# Mutating a nanobody against a Bacillus cereus Y domain protein

The target, a two component regulator three Y domain-containing protein from Bacillus cereus: MSVYAKDADSKAQQESMKTNIFQVKTSEKVTSVDITRDIETPKVGQGITFTGKAEGSSQPVYQFWVKEDGKWRMAQDYSKTNVFKYTLNKNGEYNVSVYAKDADSKAQQESMKVQVLTIR

The starting nanobody: EVQLQASGGGFVQPGGSLRLSCAASGYDFKYYASGWFRQAPGKEREFVSAISSSGDGSTYYADSVKGRFTISRDNSKNTVYLQMNSLRAEDTATYYCAPLRRLFPDGDVKVYDYWGQGTQVTVSS

Computed backbone of the complex, before any changes:
């Protein structure tokens, strides 16, 4: 089942969409991304480090999203940083997804991967 | 300027079919996931369907339309489509298309706060 939600940043991102119409550039493209974590079975209060690794681009950028209590939020916007640190405050099921693209790409993403984890 | 022009609506009897089209301009369409939404009078706008911009072409549907509606896209025409079959009275609404800020792996979406004109679909005997 899909959830319809609005985001506080959507006007700014609409403006960004408008400015990209005239750029023509051949560039590298991310062909895949993986996501791993340093703690396989984390507990409430532990800090977890997630690491993304993209293939196909020499200049990948990464964006991380987290689903908490049934709602997605952007946890870390696109940057060269492929590491996302997250501390889980409640038992439950969480989803952490990474999106990756070449730094010069105008796409929303070129590849993505998700991890599901349960905190008990 | 971002412009979204939905068309193909009309009057149809229950059990009938319509195909909606949405021509997008003012942004690079192929780089964005797209969705269809609808709003009946006095109700909140609701999600209908979404299609990924990525190479996997993933599609997503609200439970109420699954099996009856099919979303597709043609990047060469900057156009997203909604084939609506087996239409019911409850499908009566203004239908809107929009680029998505994010399409999640589970079919959830986030949208921009910008909506075009939409196209009216009326299903009545």
């Amino acid at each position: 089942m899909s959830v319809y939600a609005k985001d506080a940043d959507s006007k700014a991102q609409q403006e960004s969409m408008k400015t990209n119409i005239f750029q023509v550039k051949t560039s590298e493209k991310v062909t895949s991304v993986d996501i791993t974590r340093d703690i396989e079975t984390p507990k409430v209060g532990q800090g977890i480090t997630f690491t993304g690794k993209a293939e196909g681009s020499s200049q990948p950028v990464y964006q991380f999203w987290v689903k908490e209590d049934g709602k997605w939020r952007m946890a870390q916007d696109y940057s060269k940083t492929n590491v996302f640190k997250y501390t889980l405050n409640k038992n439950g099921e969480y989803n952490v997804s990474v999106y990756a693209k070449d730094a010069d790409s105008k796409a929303q993403q070129e590849s993505m991967k998700v991890q599901v984890l349960t905190i008990r | 300027e971002v412009q979204l022009q939905a068309s193909g609506g009309g009057f149809v009897q229950p059990g009938g079919s319509l195909r909606l089209s949405c021509a997008a301009s003012g942004y690079d369409f192929k780089y964005y996931a797209s969705g269809w939404f609808r709003q009946a009078p006095g109700k909140e706008r609701e999600f209908v369907s979404a299609i990924s911009s990525s190479g996997d072409g993933s599609t997503y549907y609200a439970d109420s339309v699954k099996g009856r509606f099919t979303i597709s896209r043609d990047n060469s025409k900057n156009t997203v489509y909604l084939q609506m079959n087996s239409l019911r009275a409850e499908d009566t609404a203004t239908y809107y298309c929009a680029p998505l800020r994010r399409l999640f792996p589970d079919g959830d979406v986030k949208v921009y706060d910008y909506w075009g004109q939409g196209t009216q679909v009326t299903v009545s005997s």

The site spans target strands bearing Trp65, Lys67, Trp72, Tyr99 and Met112, and a loop from Lys106 to Gln109. Numbering is sequential along each chain, without an antibody scheme. All structures and binding outcomes here are computed, and none has been tested experimentally.

Each round mutates the reference, the best design so far. Mutations carry forward only when a variant replaces it.

## V109P

The binder's Val109, in CDR3, has no lasting contact with the target. Is V109P a predicted gain, loss or wash?

A loss, with no reliable placement on the target. Proline restricts the backbone and may distort the loop.

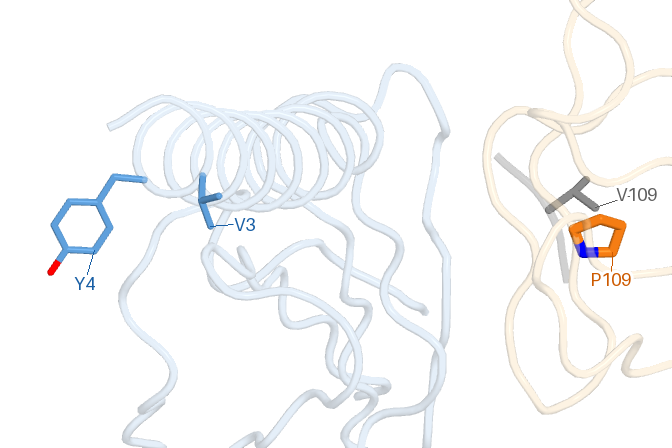
V109P near target Val3 and Tyr4, with the old side chain gray, the new one orange and target residues blue. In every panel, a dashed line is a polar contact in that particular model; the text goes by what most predictions agree on, which may be fewer bonds.

## D106E

CDR3's Asp106 forms a salt bridge with target Lys67 and rests against Trp72, hydrogen-bonding to it. Does D106E make a stronger or weaker predicted binder?

A weaker one, whose position is uncertain. Glutamate keeps the charge, so its extra length probably spoils the fit.

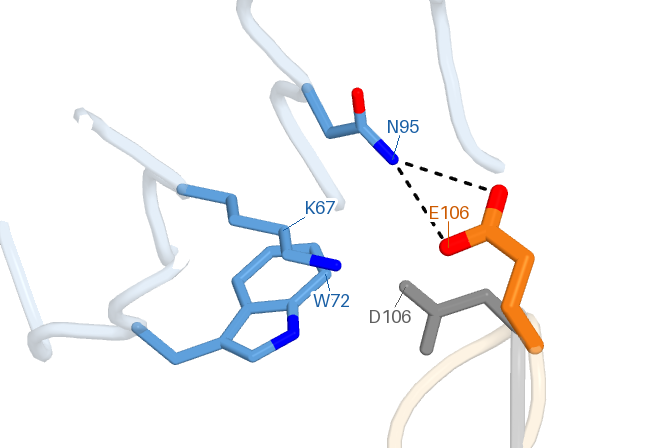
D106E with target Lys67, Trp72 and Asn95.

## R101K and P105V

In CDR3, Arg101 makes a backbone hydrogen bond to target Gln108, while Pro105 lies against Trp72, Met112 and Val114. With R101K and P105V, is the prediction better, worse or a tie?

Worse, and no dependable complex emerges. Proline's ring may shape the loop for this hydrophobic patch, but either mutation could be responsible.

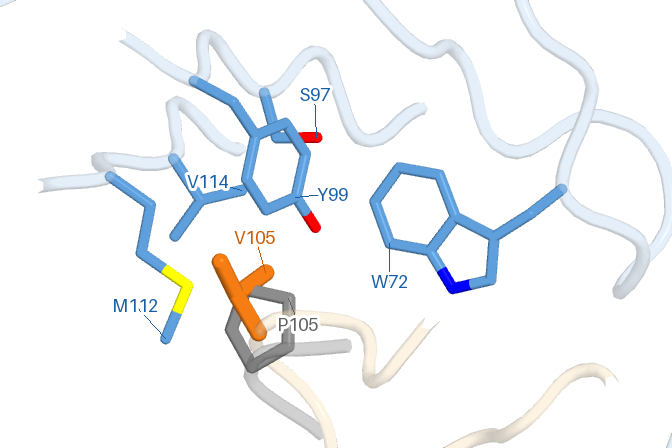
P105V with target Trp72, Met112 and Val114.

## P99S and D108T

CDR3's Pro99 touches target Met17, and its Asp108 pairs with Lys67 beside Trp72. Should P99S and D108T go into affinity maturation?

No; predicted binding falls sharply, leaving the binder's placement unclear. The pair removes both a backbone restraint and a charge, and their effects cannot be separated here.

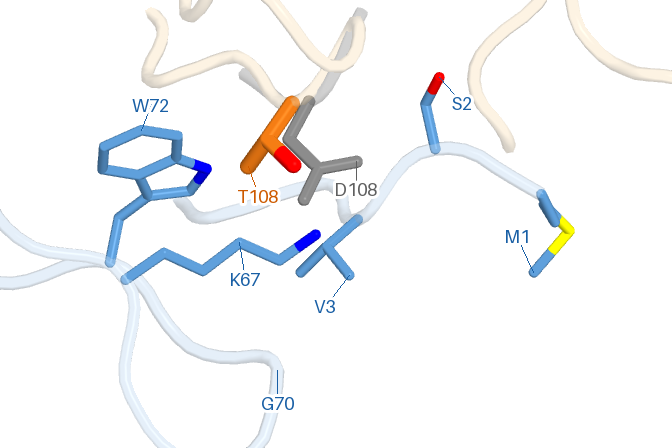
D108T with target Lys67, Gly70 and Trp72.

## Y32L and F104V

Tyr32 in CDR1 meets target Met17 and Gln108, while Phe104 in CDR3 lies against Trp65 and Trp72. If the budget covers only predicted improvements, does Y32L with F104V qualify?

It doesn't; modelled binding drops steeply, with no trustworthy arrangement. Valine may be too small to cover the tryptophans, though Y32L could contribute.

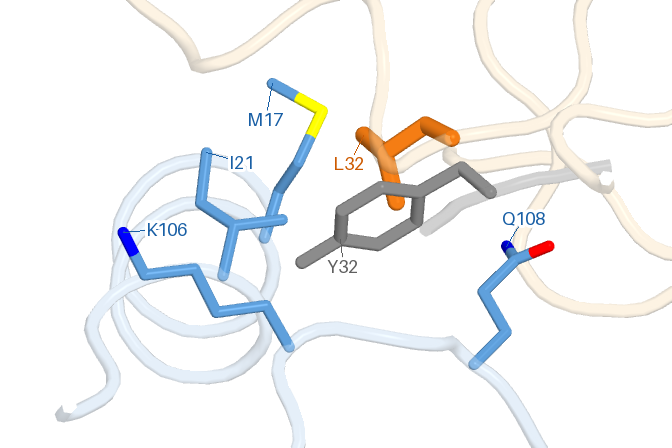
Y32L with target Met17 and Gln108.

## Y32I

Here the binder's Tyr32, against target Met17 and Gln108, changes alone. Could Y32I cost some grip?

No, the predicted grip stays about the same, and the reference stands. Isoleucine keeps both contacts, suggesting that an aromatic ring is unnecessary here.

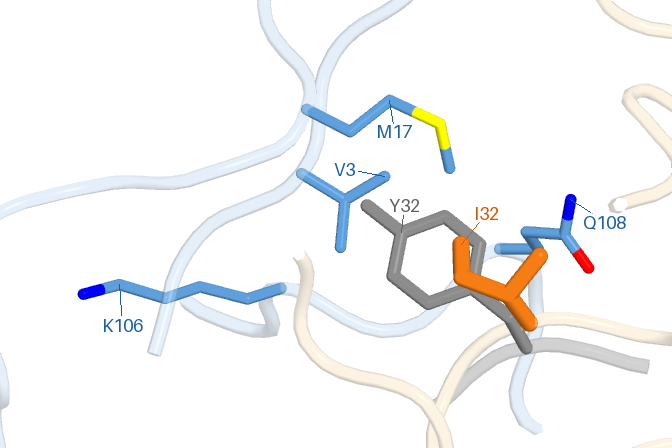
Y32I with target Met17, Lys106 and Gln108.

## Y32E and D106G

The binder's Tyr32 touches target Met17 and Gln108, and its Asp106 holds Lys67 and Trp72. Do Y32E and D106G compute as a gain, loss or wash?

A large loss, without a credible binding position. Glycine cannot make the salt bridge, and glutamate may sit poorly beside methionine; either could matter.

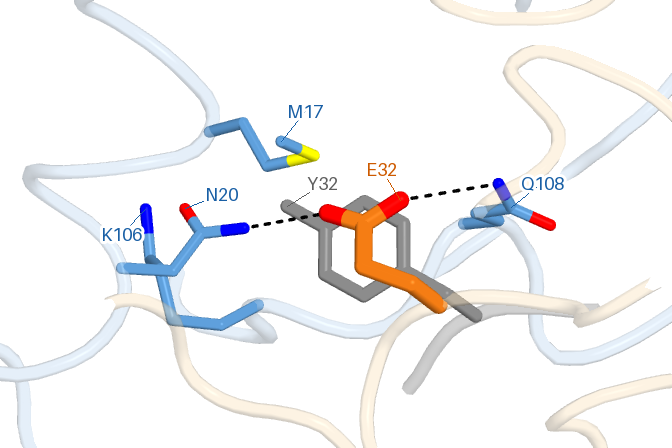
Y32E with target Met17, Asn20 and Gln108.

## D108G

The binder's Asp108 bridges to target Lys67 and leans on Trp72. Is D108G expected to bind more strongly or more weakly?

Neither; it is roughly equivalent and is not kept. Glycine gives up those contacts, so they seem dispensable, perhaps because the binder's Asp106 also engages Lys67. The earlier P99S and D108T result probably involves more than lost charge.

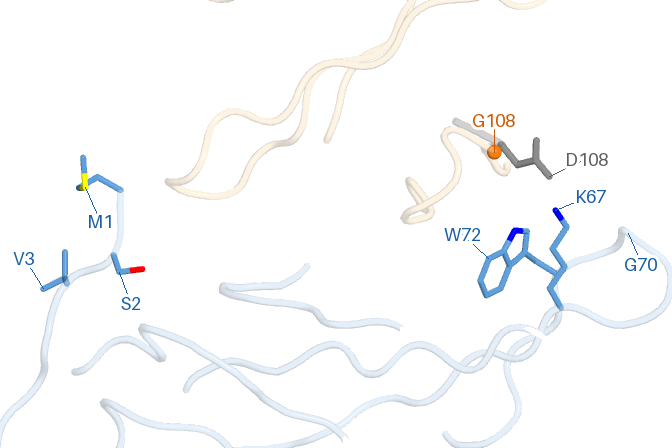
D108G with target Lys67 and Trp72.

## Y31L and S53P

CDR1's Tyr31 rests on target Lys106 and Ala107 and bonds backbone to backbone with Gln108. CDR2's Ser53 grazes Gln108 and Gln109. Do Y31L and S53P score better, worse or level?

Better in the prediction, making this the new reference. Leu31 touches target Asn20, Lys106 and Ala107, and Pro53 settles against Gln109, though the binder's Arg102 loses its hydrogen bond to that glutamine. Closer packing may help, but neither mutation can take sole credit.

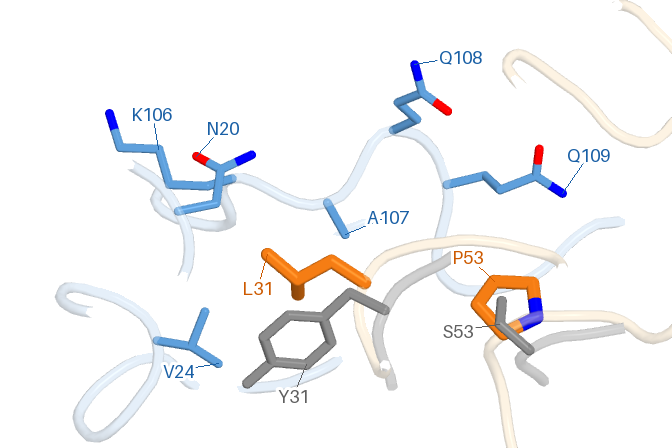
Y31L and S53P with target Asn20, Lys106, Ala107 and Gln109.

## Y27R and Y112R

CDR1's Tyr27 and CDR3's Tyr112 both touch target Met17; Tyr112 also meets Gln13 and hydrogen-bonds to Gln108. Are Y27R and Y112R worth taking forward?

No; they are predicted to undermine binding. Neither arginine holds a contact, and the binder moves, its Tyr32 leaving target Met17 and Asn20 and its Pro99 leaving Met17. Charged side chains may be poor substitutes on this uncharged surface.

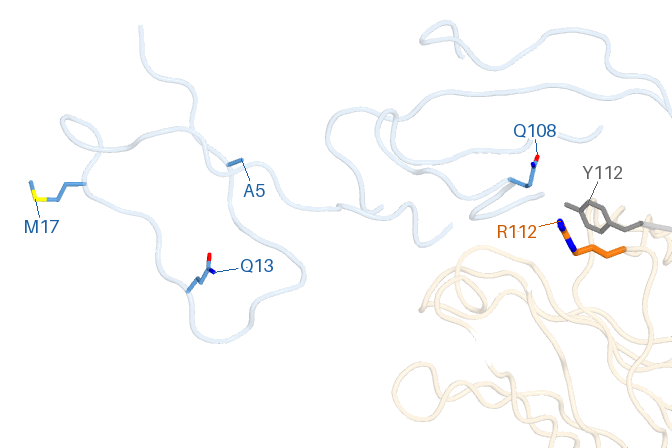
Y112R with target Gln13, Met17 and Gln108.

## Y32V and S54N

The binder's Tyr32 contacts target Met17 and Gln108 and now hydrogen-bonds to Asn20, while CDR2's Ser54 has no regular partner. Does Y32V with S54N earn a place in the budget?

It doesn't; predicted binding goes down. Val32 only brushes target Gln108, and Asn54 only brushes Lys29 and Glu110. Valine may lack isoleucine's reach, although S54N clouds the comparison.

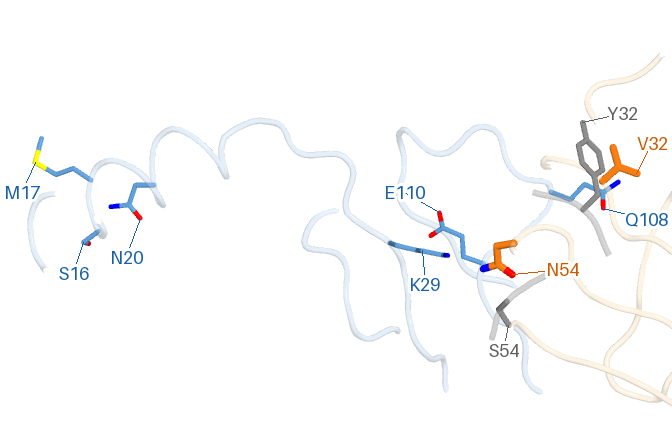
Y32V and S54N with target Met17, Lys29, Gln108 and Glu110.

## Y27L

The binder's Tyr27 sits against target Met17. Could Y27L loosen the hold?

No, the modelled hold tightens, and this becomes the reference. Leu27 has no persistent contact, and the binder repositions, its Tyr32 losing target Met17 and Asn20 and its Pro99 losing Met17. The contacts do not explain the gain. The same losses accompanied Y27R and Y112R, so they probably do not explain that decline either.

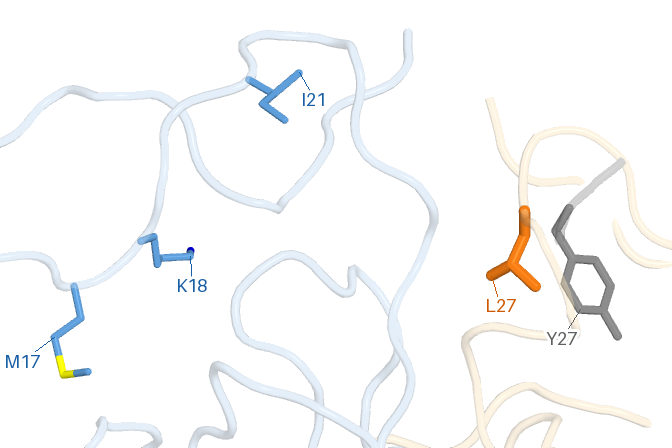
Y27L with target Met17, Lys18 and Ile21.

## D56R

CDR2's Asp56 lightly touches target Glu110 and Ser111. Is D56R a modelled gain, loss or wash?

A loss. Arg56 lies against target Thr31 instead of pairing with Glu110. A long side chain may fit poorly beside this strand, despite an apparently suitable charge.

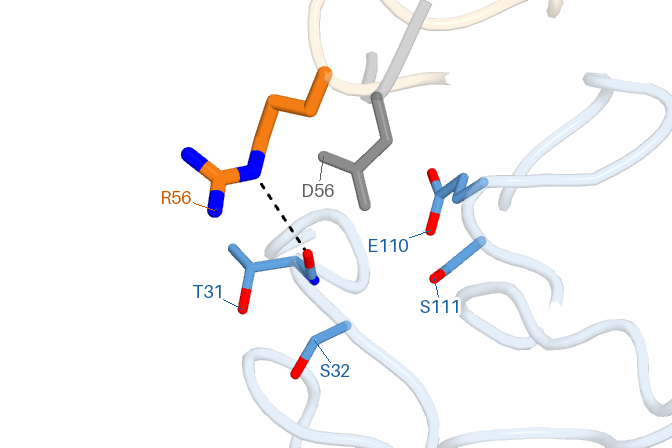
D56R with target Thr31, Glu110 and Ser111.

## L31D and R102K

The binder's Leu31 contacts target Lys106 and Ala107, with a backbone bond to Gln108. CDR3's Arg102 hydrogen-bonds to Gln63 and lies across Trp65 and Tyr99. Do L31D and R102K give a stronger or weaker predicted binder?

A stronger one, which takes over as the reference. Both new residues keep those contacts, and the binder's Lys110 gains contact with target Trp65. Aspartate may complement nearby Lys106, and lysine may fit the aromatic surface better, but neither is tested alone.

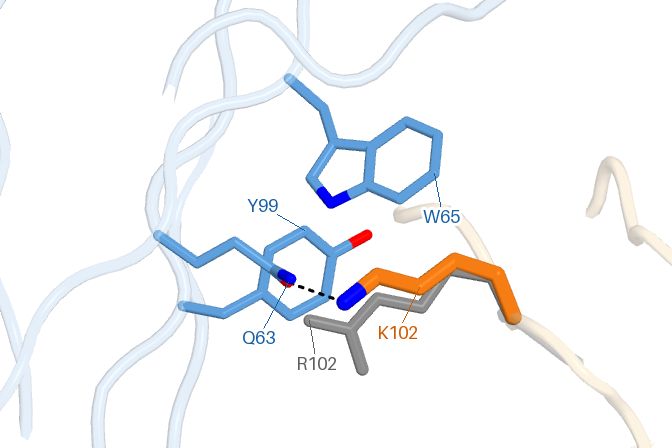
R102K with target Gln63, Trp65 and Tyr99, the old binder overlaid on the new pose.

## D56W and F104I

The binder's Asp56 now bonds backbone to backbone with target Glu110, and its Phe104 covers Trp65 and Trp72. With D56W and F104I, is the forecast better, worse or tied?

Far worse, with no convincing docked structure. Tryptophan may crowd the strand, isoleucine may cover the aromatic patch poorly, or both.

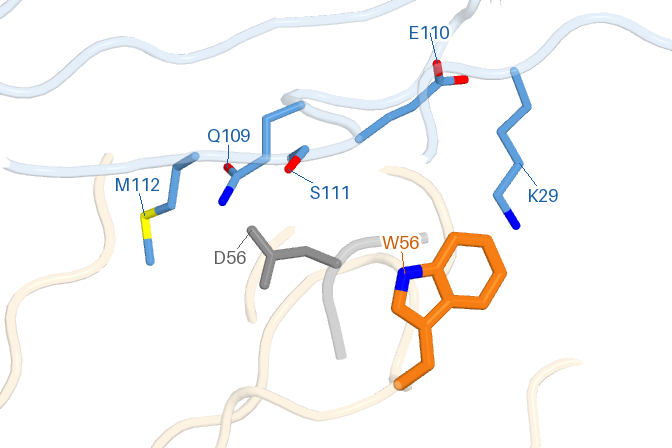
D56W with target Gln109, Glu110 and Ser111, the variant overlaid on the earlier design's pose.

## P53D and K102R

The binder's Pro53 rests on target Gln109, and its Lys102 engages Gln63, Trp65 and Tyr99. Do P53D and K102R belong in affinity maturation?

No; expected binding falls greatly. Asp53 hydrogen-bonds to the backbone of target Gln108 and Gln109, Arg102 adds a bond to Gln109, and the binder's Lys110 engages Trp72. However, framework Tyr60 loses target Met112. Since earlier references tolerate Arg102, P53D is the likelier cause, perhaps by burying a charge.

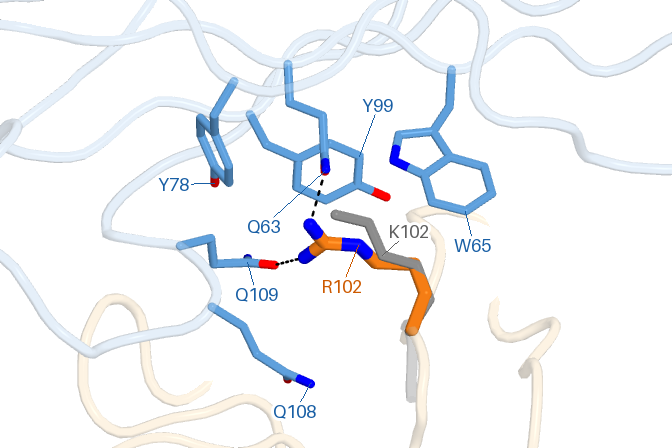
K102R with target Gln63, Trp65, Tyr99 and Gln109.

## S52D and F104L

CDR2's Ser52 skims target Gln109 and Met112, while CDR3's Phe104 sits on Trp65 and Trp72. Does S52D with F104L merit funding as a predicted improvement?

It doesn't; computed binding is much weaker. Asp52 hydrogen-bonds to the backbone of target Met112 and Leu104 still touches both tryptophans, but the binder reorients and its Asp108 separates from Lys67. The added charge or the missing ring could be responsible.

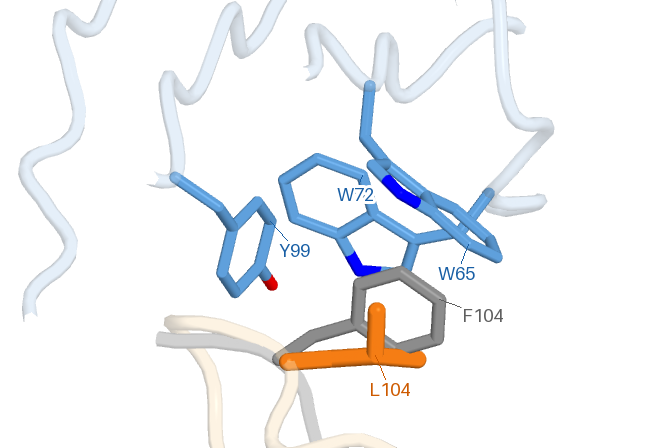
F104L with target Trp65, Trp72 and Tyr99.

## What this target asks of a binder

The best design overall carries Y27L, Y31D, S53P and R102K. It is predicted to bind far better than the start, through a confidently modelled interface.

Its sequence: EVQLQASGGGFVQPGGSLRLSCAASGLDFKDYASGWFRQAPGKEREFVSAISPSGDGSTYYADSVKGRFTISRDNSKNTVYLQMNSLRAEDTATYYCAPLRKLFPDGDVKVYDYWGQGTQVTVSS

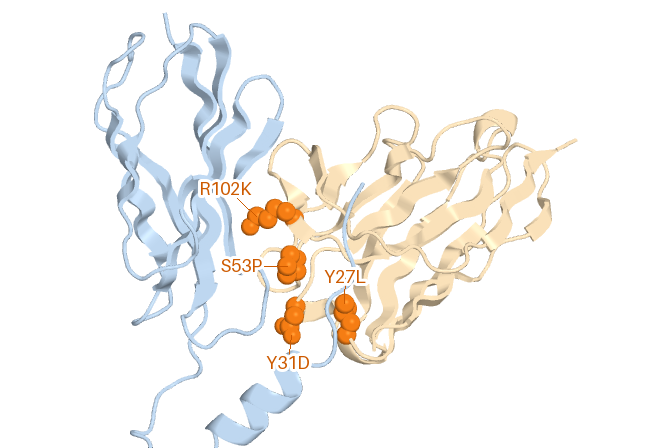
The final complex, with the target pale blue, the binder pale orange and side chains changed from the start as orange spheres.

The predictions favor a CDR3 fitted to the target's aromatic patch. Binder Lys102 reaches Gln63 across Trp65 and Tyr99, Phe104 covers Trp65 and Trp72, and Pro105 meets Trp72, Ser97, Met112 and Val114. Every replacement of Phe104 fares badly, though always alongside another mutation. Position 106 favors a short acidic side chain facing target Lys67, whereas the binder's Asp108 appears optional.

Target Gln108 anchors backbone hydrogen bonds from binder Asp31, Ala33 and Leu100. Nearby, the models favor binder Pro53 against target Gln109, tyrosine or isoleucine at binder position 32, and leucine at 27; contact with target Met17 seems expendable.

They discourage proline at binder position 109, longer side chains at 56 and 106, and, less certainly, aspartate at 52 or 53. Extra hydrogen bonds alone do not ensure better predicted binding.